The target is a bacterial HMA domain-containing protein.

Target sequence: MKKAVFKILDMHCTACAMNIDFELEDIEGVKQVKTNYAKAQTEVEYNPNLINEEKIIDAIKKAGYTSTPLKSN

Starting antibody Fv, numbered sequentially along each chain: VH: QVQLVQSGAEVKKPGASVKVSCKASGYTFDDFYLHWVRQAPGQGLEWMGRINTYNGDTKYAPRLQDRVTMTRDTSTSTVYMELSSLRSEDTAVYYCARGSHTEDKYYWGQGTTVTVSS VL: DVVMTQSPLSLPVTLGQPASISCKSSQSLLHSNGNSGLHWFQQRPGQSPRRLIYKVSNRDSGVPDRFSGSGSGTDFTLKISRVEAEDVGVYYCMQRGTYPLTFGQGTRLEIK

Folding the sequences together gives this model.
Amino acid sequence: MKKAVFKILDMHCTACAMNIDFELEDIEGVKQVKTNYAKAQTEVEYNPNLINEEKIIDAIKKAGYTSTPLKSN
Amino acid sequence: QVQLVQSGAEVKKPGASVKVSCKASGYTFDDFYLHWVRQAPGQGLEWMGRINTYNGDTKYAPRLQDRVTMTRDTSTSTVYMELSSLRSEDTAVYYCARGSHTEDKYYWGQGTTVTVSS
Amino acid sequence: DVVMTQSPLSLPVTLGQPASISCKSSQSLLHSNGNSGLHWFQQRPGQSPRRLIYKVSNRDSGVPDRFSGSGSGTDFTLKISRVEAEDVGVYYCMQRGTYPLTFGQGTRLEIK
């Protein structure tokens, strides 16, 4: 499993965090997701054989938000 | 093929507990959250909660959180829902459901009838 | 909790005619670029529910194109352009924008 943190560049409401979490929870290979509104960051633990950072960024974009990686392990 | 197979019907008395199982097959068990939804006779659907099958983390409906416990067993690919202090209004069909990709289907178990009567 | 209110609760329809089901939420569901978590489910008699429409207007795979969803804010609609006999059942909207997830009361569609 990998962990990655994404900065959410246009986070502007508390509902934004929950929408991101709901969008990512449905993706095959996403093991854990937690979005912190105050930090505008989404932490994802995922199976790298099924999904990657680019696909996670695309899913966050489908939720309506632009993101960029901050760190991964 | 994705299947969710639930345990059989139960008849319980008020104050008892019930534990319903949901055995998953046809996919990687810990890649998807599982939800529980119930339906009282002649009534609509009520979301009870969901479990992260990877780490066991749960979210419960606030109306039920003092009485509901969801667990999973990764070795048998099975999720359990236990509801305690049963009341007659808990009489319902209980469904497990797998979350899905945005473009995929939800998958539902066949339902488990729980009857609570004195 | 977000209350989802459906209308009508009972919908008798002549075969081949259109049907329309309204769903209203007690607070605005976040809307833009498909990020309103408003879904529609069908439950045929004696069966488990199945999802028809996700995120307002997107049909699940295998759902006929006579089903369509629309709406924004607090007002959402499921339409069936031409009702067929297999469409008999109960239709539920559900919001997935905040916990707890909540369903509408259901709309029973029957052929008259």

Every structure here, and every binding verdict drawn from it, is computed rather than measured.

## Mutant 1

Should heavy-chain D30W, Y54Q and T102R be avoided as a set?

Prediction: Yes, expected binding drops sharply, so the starting design remains the current lead. Heavy-chain Asp30 forms a salt bridge with target Lys31, while heavy-chain Tyr54 lies against target Met1, Lys31 and Glu45 and hydrogen-bonds to that glutamate. Losing the charge and the ring plausibly costs these contacts, but the mutant cannot be placed reliably.

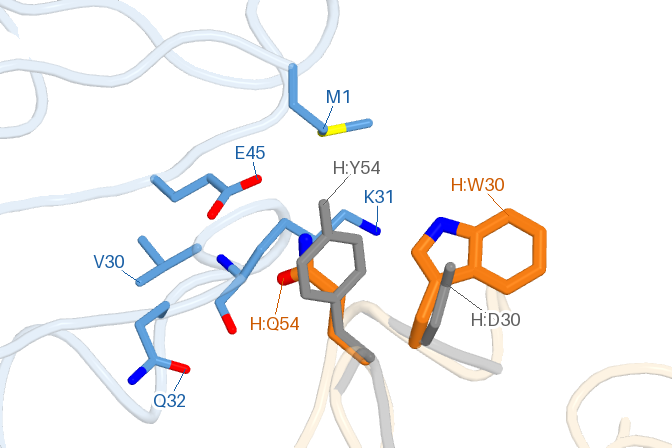
Heavy-chain Y54Q and D30W laid onto the earlier pose, with old side chains gray, new ones orange and target residues, including Lys31 and Glu45, blue. In every panel, a dashed line is a polar contact in that particular model; the description keeps to bonds found in a majority of the models.

## Mutant 2

Can you say whether light-chain Y99F is a favorable change?

Prediction: No, it is computed to be highly unfavorable. Light-chain Tyr99 rests against Phe22 on a target helix. Phenylalanine keeps the ring and lacks only the hydroxyl, yet no dependable binding arrangement emerges. The ring contact alone does not explain so large a loss.

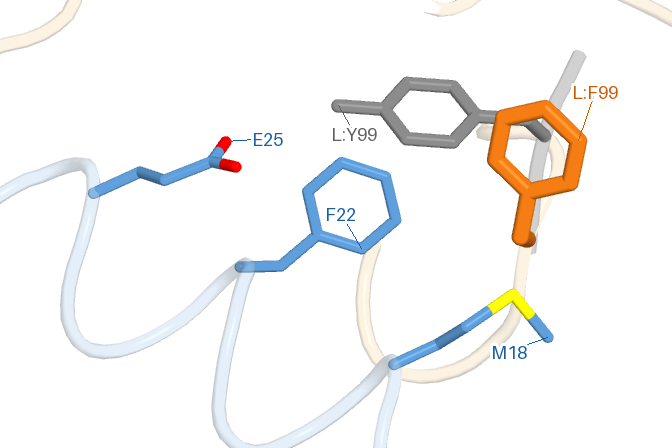
Light-chain Y99F beside target Met18, Phe22 and Glu25.

## Mutant 3

Is binding diminished by heavy-chain D31I and H101N with light-chain K55Y?

Prediction: Yes, modeled binding is greatly diminished. In the current lead, heavy-chain Asp31 pairs with target Lys31, light-chain Lys55 pairs with target Glu23, and heavy-chain His101 lies along the target loop from Asp26 to Glu28. Removing two salt bridges is a plausible cause, though the mutant's placement is too uncertain to confirm it.

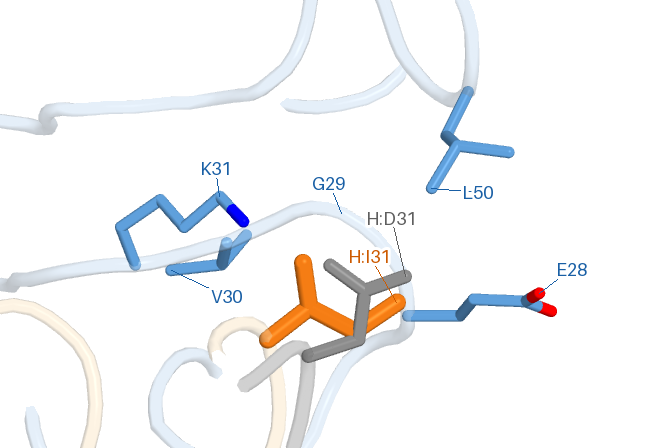
Heavy-chain D31I near target Glu28, Lys31 and Leu50.

## Mutant 4

Briefly, what does light-chain N33Q do to binding?

Prediction: It improves computed binding, and this mutant becomes the current lead. Light-chain Asn33 only grazes target Lys62. Glutamine, one methylene longer, settles against target Lys62 and Gly64 and hydrogen-bonds to the backbone of target Lys61. The extra reach probably lets the same amide chemistry engage this patch.

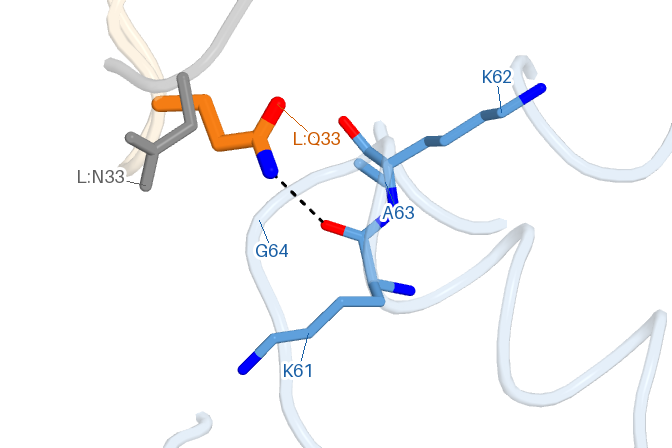
Light-chain N33Q beside target Lys61, Lys62 and Gly64.

## Mutant 5

Should we avoid combining heavy-chain D30G and T102I with light-chain H31Q and L101G?

Prediction: Yes, predicted binding falls steeply. Heavy-chain Gly30 has a backbone hydrogen bond to target Lys31 in place of a salt bridge, heavy-chain Ile102 loses threonine's backbone bond to target Asp26, and light-chain Gly101 gives up target Phe22. Light-chain residue 31 leaves target Asn19 to hydrogen-bond with target Tyr65. The antibody shifts, gaining other hydrogen bonds but breaking the salt bridge from light-chain Arg96 to target Glu25. The gains apparently fail to cover the losses.

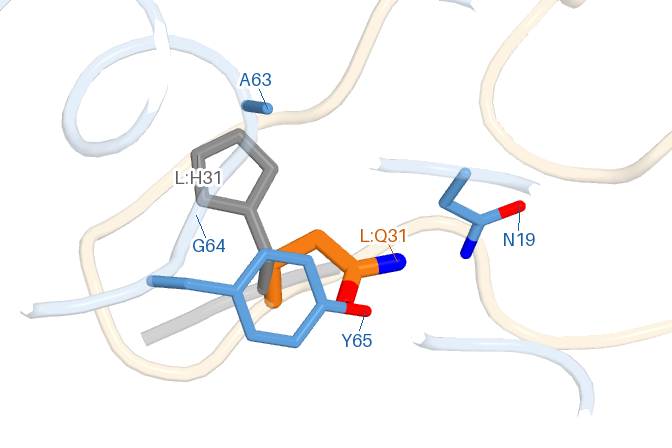
Light-chain H31Q near target Asn19 and Tyr65, with the old binder laid onto the new pose.

## Mutant 6

Would you call heavy-chain Y33L and G99P with light-chain H31Y and R96K favorable?

Prediction: Yes, expected binding improves, and all four edits enter the current lead. Heavy-chain Pro99 presses against target Asp26, where glycine had no lasting contact, and nearby heavy-chain His101 trades target Glu28 for hydrogen bonds to target Glu23. Heavy-chain Leu33 still meets target Glu25, and light-chain Tyr31 still meets target Asn19.

Light-chain Lys96, like arginine, lies against target Phe22 and bridges to target Glu25 and Asp26. A hydrocarbon stem with a positive tip suits an aromatic ring beside two acids. No single edit can take the credit.

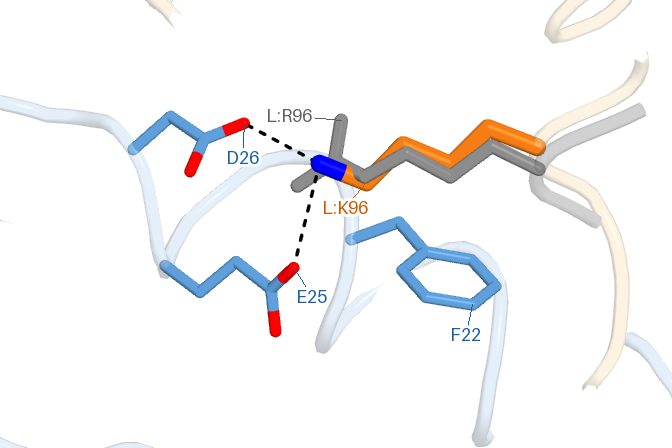
Light-chain R96K beside target Phe22, Glu25 and Asp26.

## Mutant 7

Is binding diminished in the mutant carrying heavy-chain D31A and F32L and light-chain K55R?

Prediction: Yes, computed binding is much diminished. Heavy-chain Ala31 removes a negative charge near target Glu28, but also the salt bridge to target Lys31. Heavy-chain Leu32 only skims the target, whereas phenylalanine leaned on target Glu28. Light-chain Arg55 keeps the bridge to target Glu23, so the heavy-chain losses seem the likelier cause.

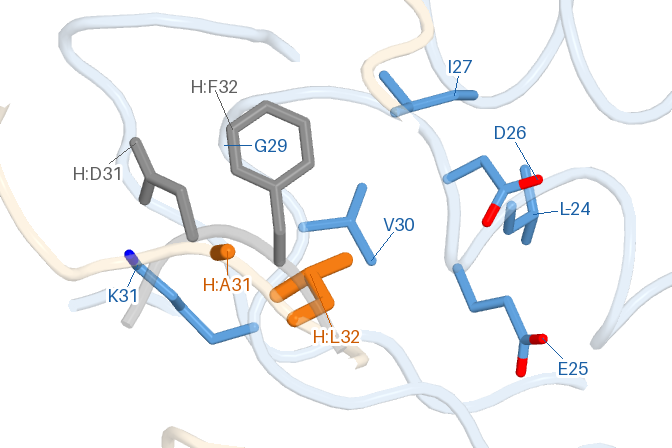
Heavy-chain D31A and F32L near target Glu25, Asp26, Ile27 and Lys31.

## Mutant 8

In short, how do light-chain K96M, G97R and Y99M affect binding?

Prediction: They severely impair modeled binding. Methionine cannot replace the salt bridges from light-chain Lys96 to target Glu25 and Asp26. The light chain also loses the Tyr99 ring beside target Phe22 and gains bulk where Gly97 brushed target Met18 and Phe22. Any of these could matter, and the mutant has no trustworthy bound structure to inspect.

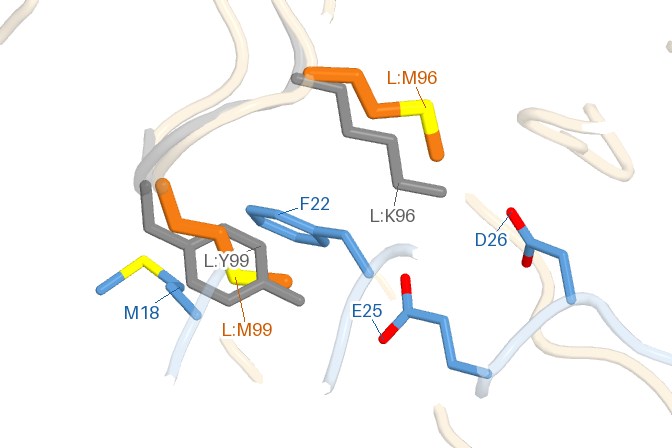
Light-chain K96M and Y99M laid onto the earlier pose, near target Met18, Phe22, Glu25 and Asp26.

## Mutant 9

Should heavy-chain D57N with light-chain S32N and G97E be avoided?

Prediction: Yes, expected binding drops. Light-chain Asn32 exchanges serine's contact with target Tyr65 for a hydrogen bond to the backbone of target Ala63, and light-chain Leu30 replaces its neighbor Tyr31 against target Asn19. Heavy-chain Asn57 and light-chain Glu97 stay at the fringe. These exchanges reveal no clear cause.

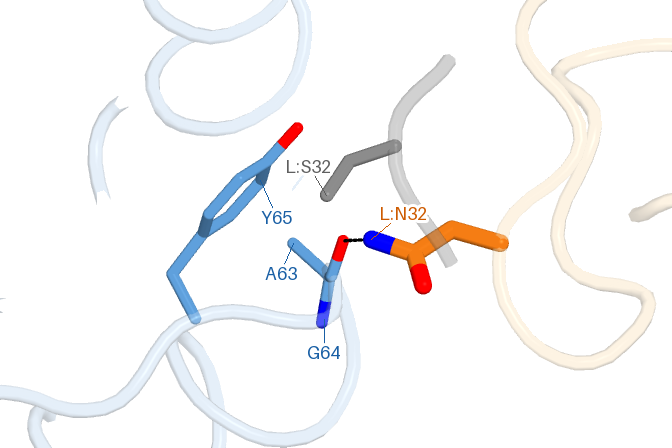
Light-chain S32N near target Ala63, Gly64 and Tyr65, with the old binder laid onto the new pose.

## Mutant 10

Can you say whether heavy-chain L33F with light-chain K55A and Y99K is favorable?

Prediction: No, it is modeled as unfavorable. Heavy-chain Phe33 keeps the contact with target Glu25, and light-chain Lys99 the one with target Phe22, but light-chain Ala55 cannot pair with target Glu23. That missing salt bridge may contribute, although several heavy-chain contacts also rearrange.

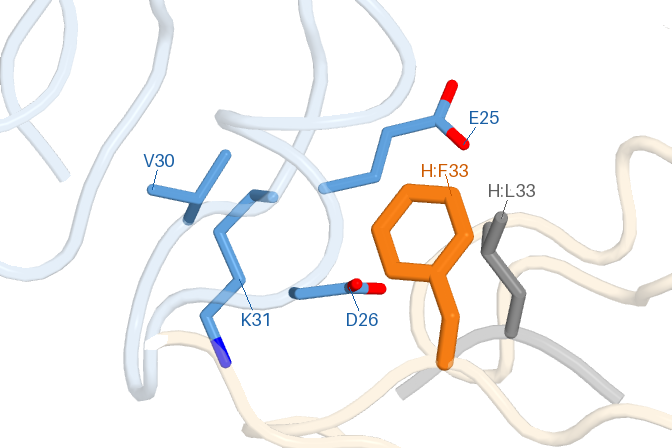
Heavy-chain L33F near target Glu25, Asp26, Val30 and Lys31.

## Mutant 11

Is binding diminished by heavy-chain S100V with light-chain Y31L, K96R and Y99H?

Prediction: Yes, predicted binding is greatly diminished. Yet heavy-chain Val100 still grazes target Asp26, light-chain Leu31 meets target Asn19, and light-chain Arg96 and His99 both touch target Phe22, with the arginine keeping both salt bridges. The contacts leave this loss unexplained.

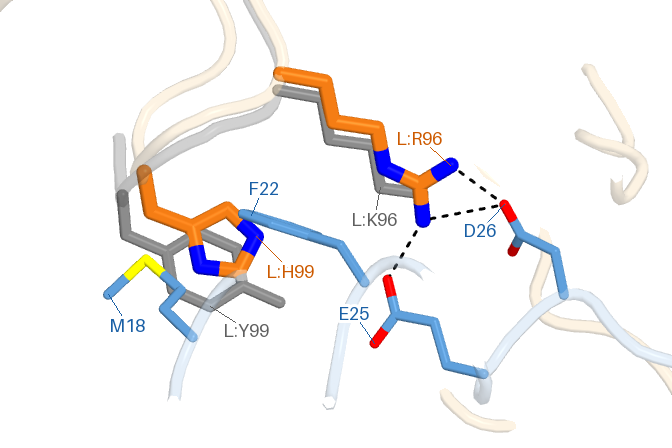
Light-chain K96R and Y99H beside target Met18, Phe22, Glu25 and Asp26.

## Mutant 12

Briefly, what do heavy-chain Y54Q and light-chain S32N and K96F do to binding?

Prediction: They badly impair computed binding. The edits remove the heavy-chain ring lying on target Lys31 and Glu45, alter the light-chain residue beside target Tyr65, and put an uncharged ring where lysine paired with target Glu25 and Asp26. The lost tyrosine and charge are reasonable suspects, but the mutant's position on the target is unresolved.

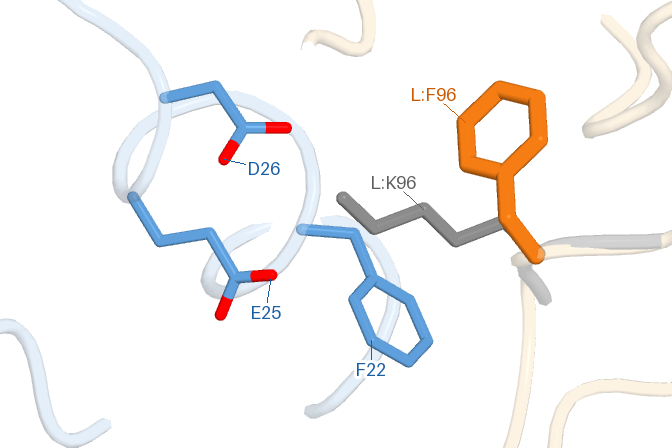
Light-chain K96F laid onto the earlier pose, beside target Phe22, Glu25 and Asp26.

## Mutant 13

Should we avoid heavy-chain L34M and S100V together with light-chain K96R and Y99F?

Prediction: Yes, modeled binding drops sharply. The two heavy-chain positions have little or no target contact before or after, and light-chain Arg96 preserves lysine's partners. Light-chain Phe99, however, rests on target Met18 instead of Phe22. Since Y99F alone was costly in the starting design, it may contribute here too.

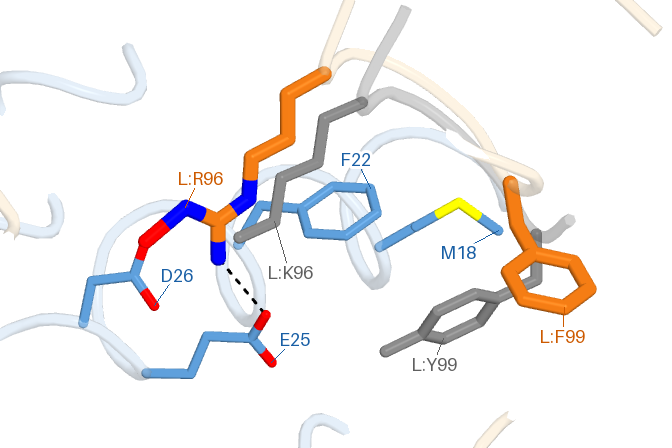
Light-chain K96R and Y99F near target Met18, Phe22, Glu25 and Asp26.

## Mutant 14

Would you judge heavy-chain Y54G a favorable change?

Prediction: No, it is computed to be strongly unfavorable. Heavy-chain Tyr54 covers Lys31 and Glu45 on the target's strands and hydrogen-bonds to the glutamate. Glycine, having no side chain, keeps none of this. The single edit isolates the position and suggests that a broad ring with a polar tip suits this surface.

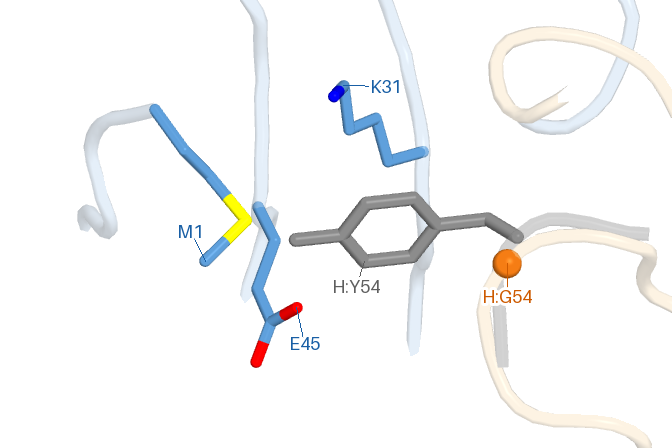
Heavy-chain Y54G beside target Met1, Lys31 and Glu45.

## Mutant 15

Is binding diminished by heavy-chain H101T and D104A with light-chain S32G?

Prediction: No, expected binding is enhanced, and this mutant becomes the current lead. Heavy-chain Thr101 gives up histidine's hydrogen bonds to target Glu23 for a backbone-to-backbone bond with target Asp26, while heavy-chain Thr102 gains a bond to the backbone of target Glu28. Light-chain Gly32 hydrogen-bonds through its backbone to target Tyr65, which serine simply touched.

The smaller residues may let these loops fit the target better. Heavy-chain residue 104 has no lasting contact in either form, though removing its charge could ease repulsion from this acidic surface. The three contributions cannot be separated.

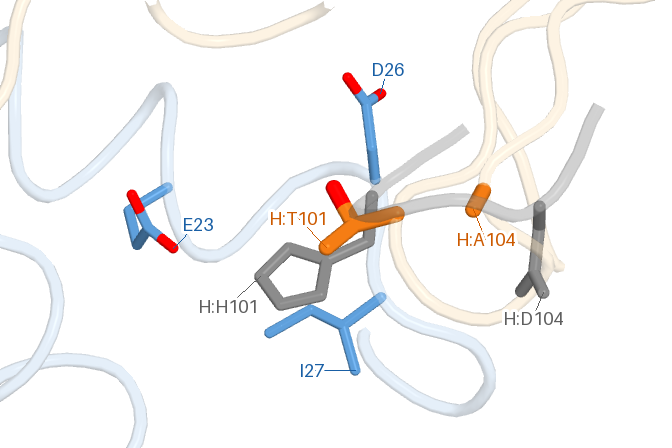
Heavy-chain H101T and D104A with target Glu23, Asp26 and Ile27.

## Mutant 16

In short, how does light-chain K96H affect binding?

Prediction: It impairs modeled binding, so the current lead stands. Light-chain His96 still touches target Phe22, but a hydrogen bond to target Glu25 replaces the salt bridges to Glu25 and Asp26. Histidine is shorter than lysine and mostly neutral, which probably makes it a poorer partner for these acids.

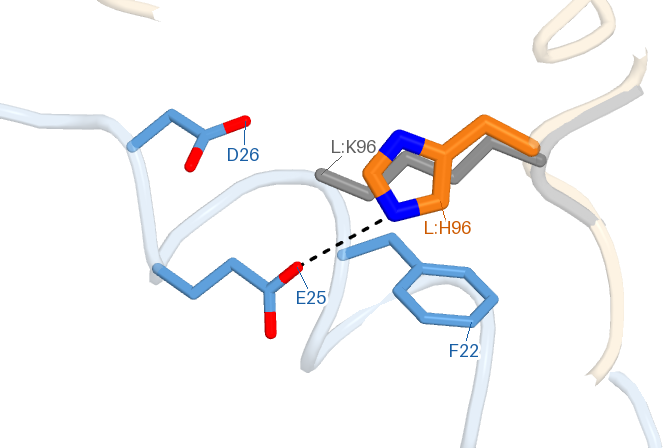
Light-chain K96H beside target Phe22, Glu25 and Asp26.

## What does this target want?

The best design overall is mutant 15, predicted to bind far better than the start. It carries heavy-chain Y33L, G99P, H101T and D104A, and light-chain H31Y, S32G, N33Q and R96K.

Final sequence: VH: QVQLVQSGAEVKKPGASVKVSCKASGYTFDDFLLHWVRQAPGQGLEWMGRINTYNGDTKYAPRLQDRVTMTRDTSTSTVYMELSSLRSEDTAVYYCARPSTTEAKYYWGQGTTVTVSS VL: DVVMTQSPLSLPVTLGQPASISCKSSQSLLYGQGNSGLHWFQQRPGQSPRRLIYKVSNRDSGVPDRFSGSGSGTDFTLKISRVEAEDVGVYYCMQKGTYPLTFGQGTRLEIK

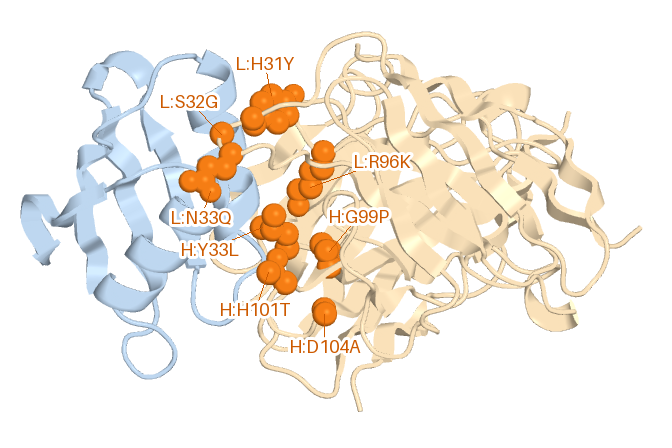
The final complex, with the target pale blue, the binder pale orange and side chains that differ from the start as orange spheres.

The predictions favor matched charges: positive light-chain Lys96 against target Glu25 and Asp26, light-chain Lys55 against target Glu23, and negative heavy-chain Asp30 and Asp31 against target Lys31. They also favor tyrosine at heavy-chain 54, over target Lys31 and Glu45, and at light-chain 99, against target Phe22. Single edits support both tyrosines and light-chain Lys96, while the case for the other charges rests on combined edits.

Around these anchors, the predictions favor glutamine's reach at light-chain 33, near target Gly64. Within grouped edits, they also favor compact residues: heavy-chain Pro99 and Thr101 at target Asp26, and light-chain Gly32 at target Tyr65. They argue against removing the salt bridges or replacing either anchoring tyrosine, even by an edit as modest as light-chain Y99F.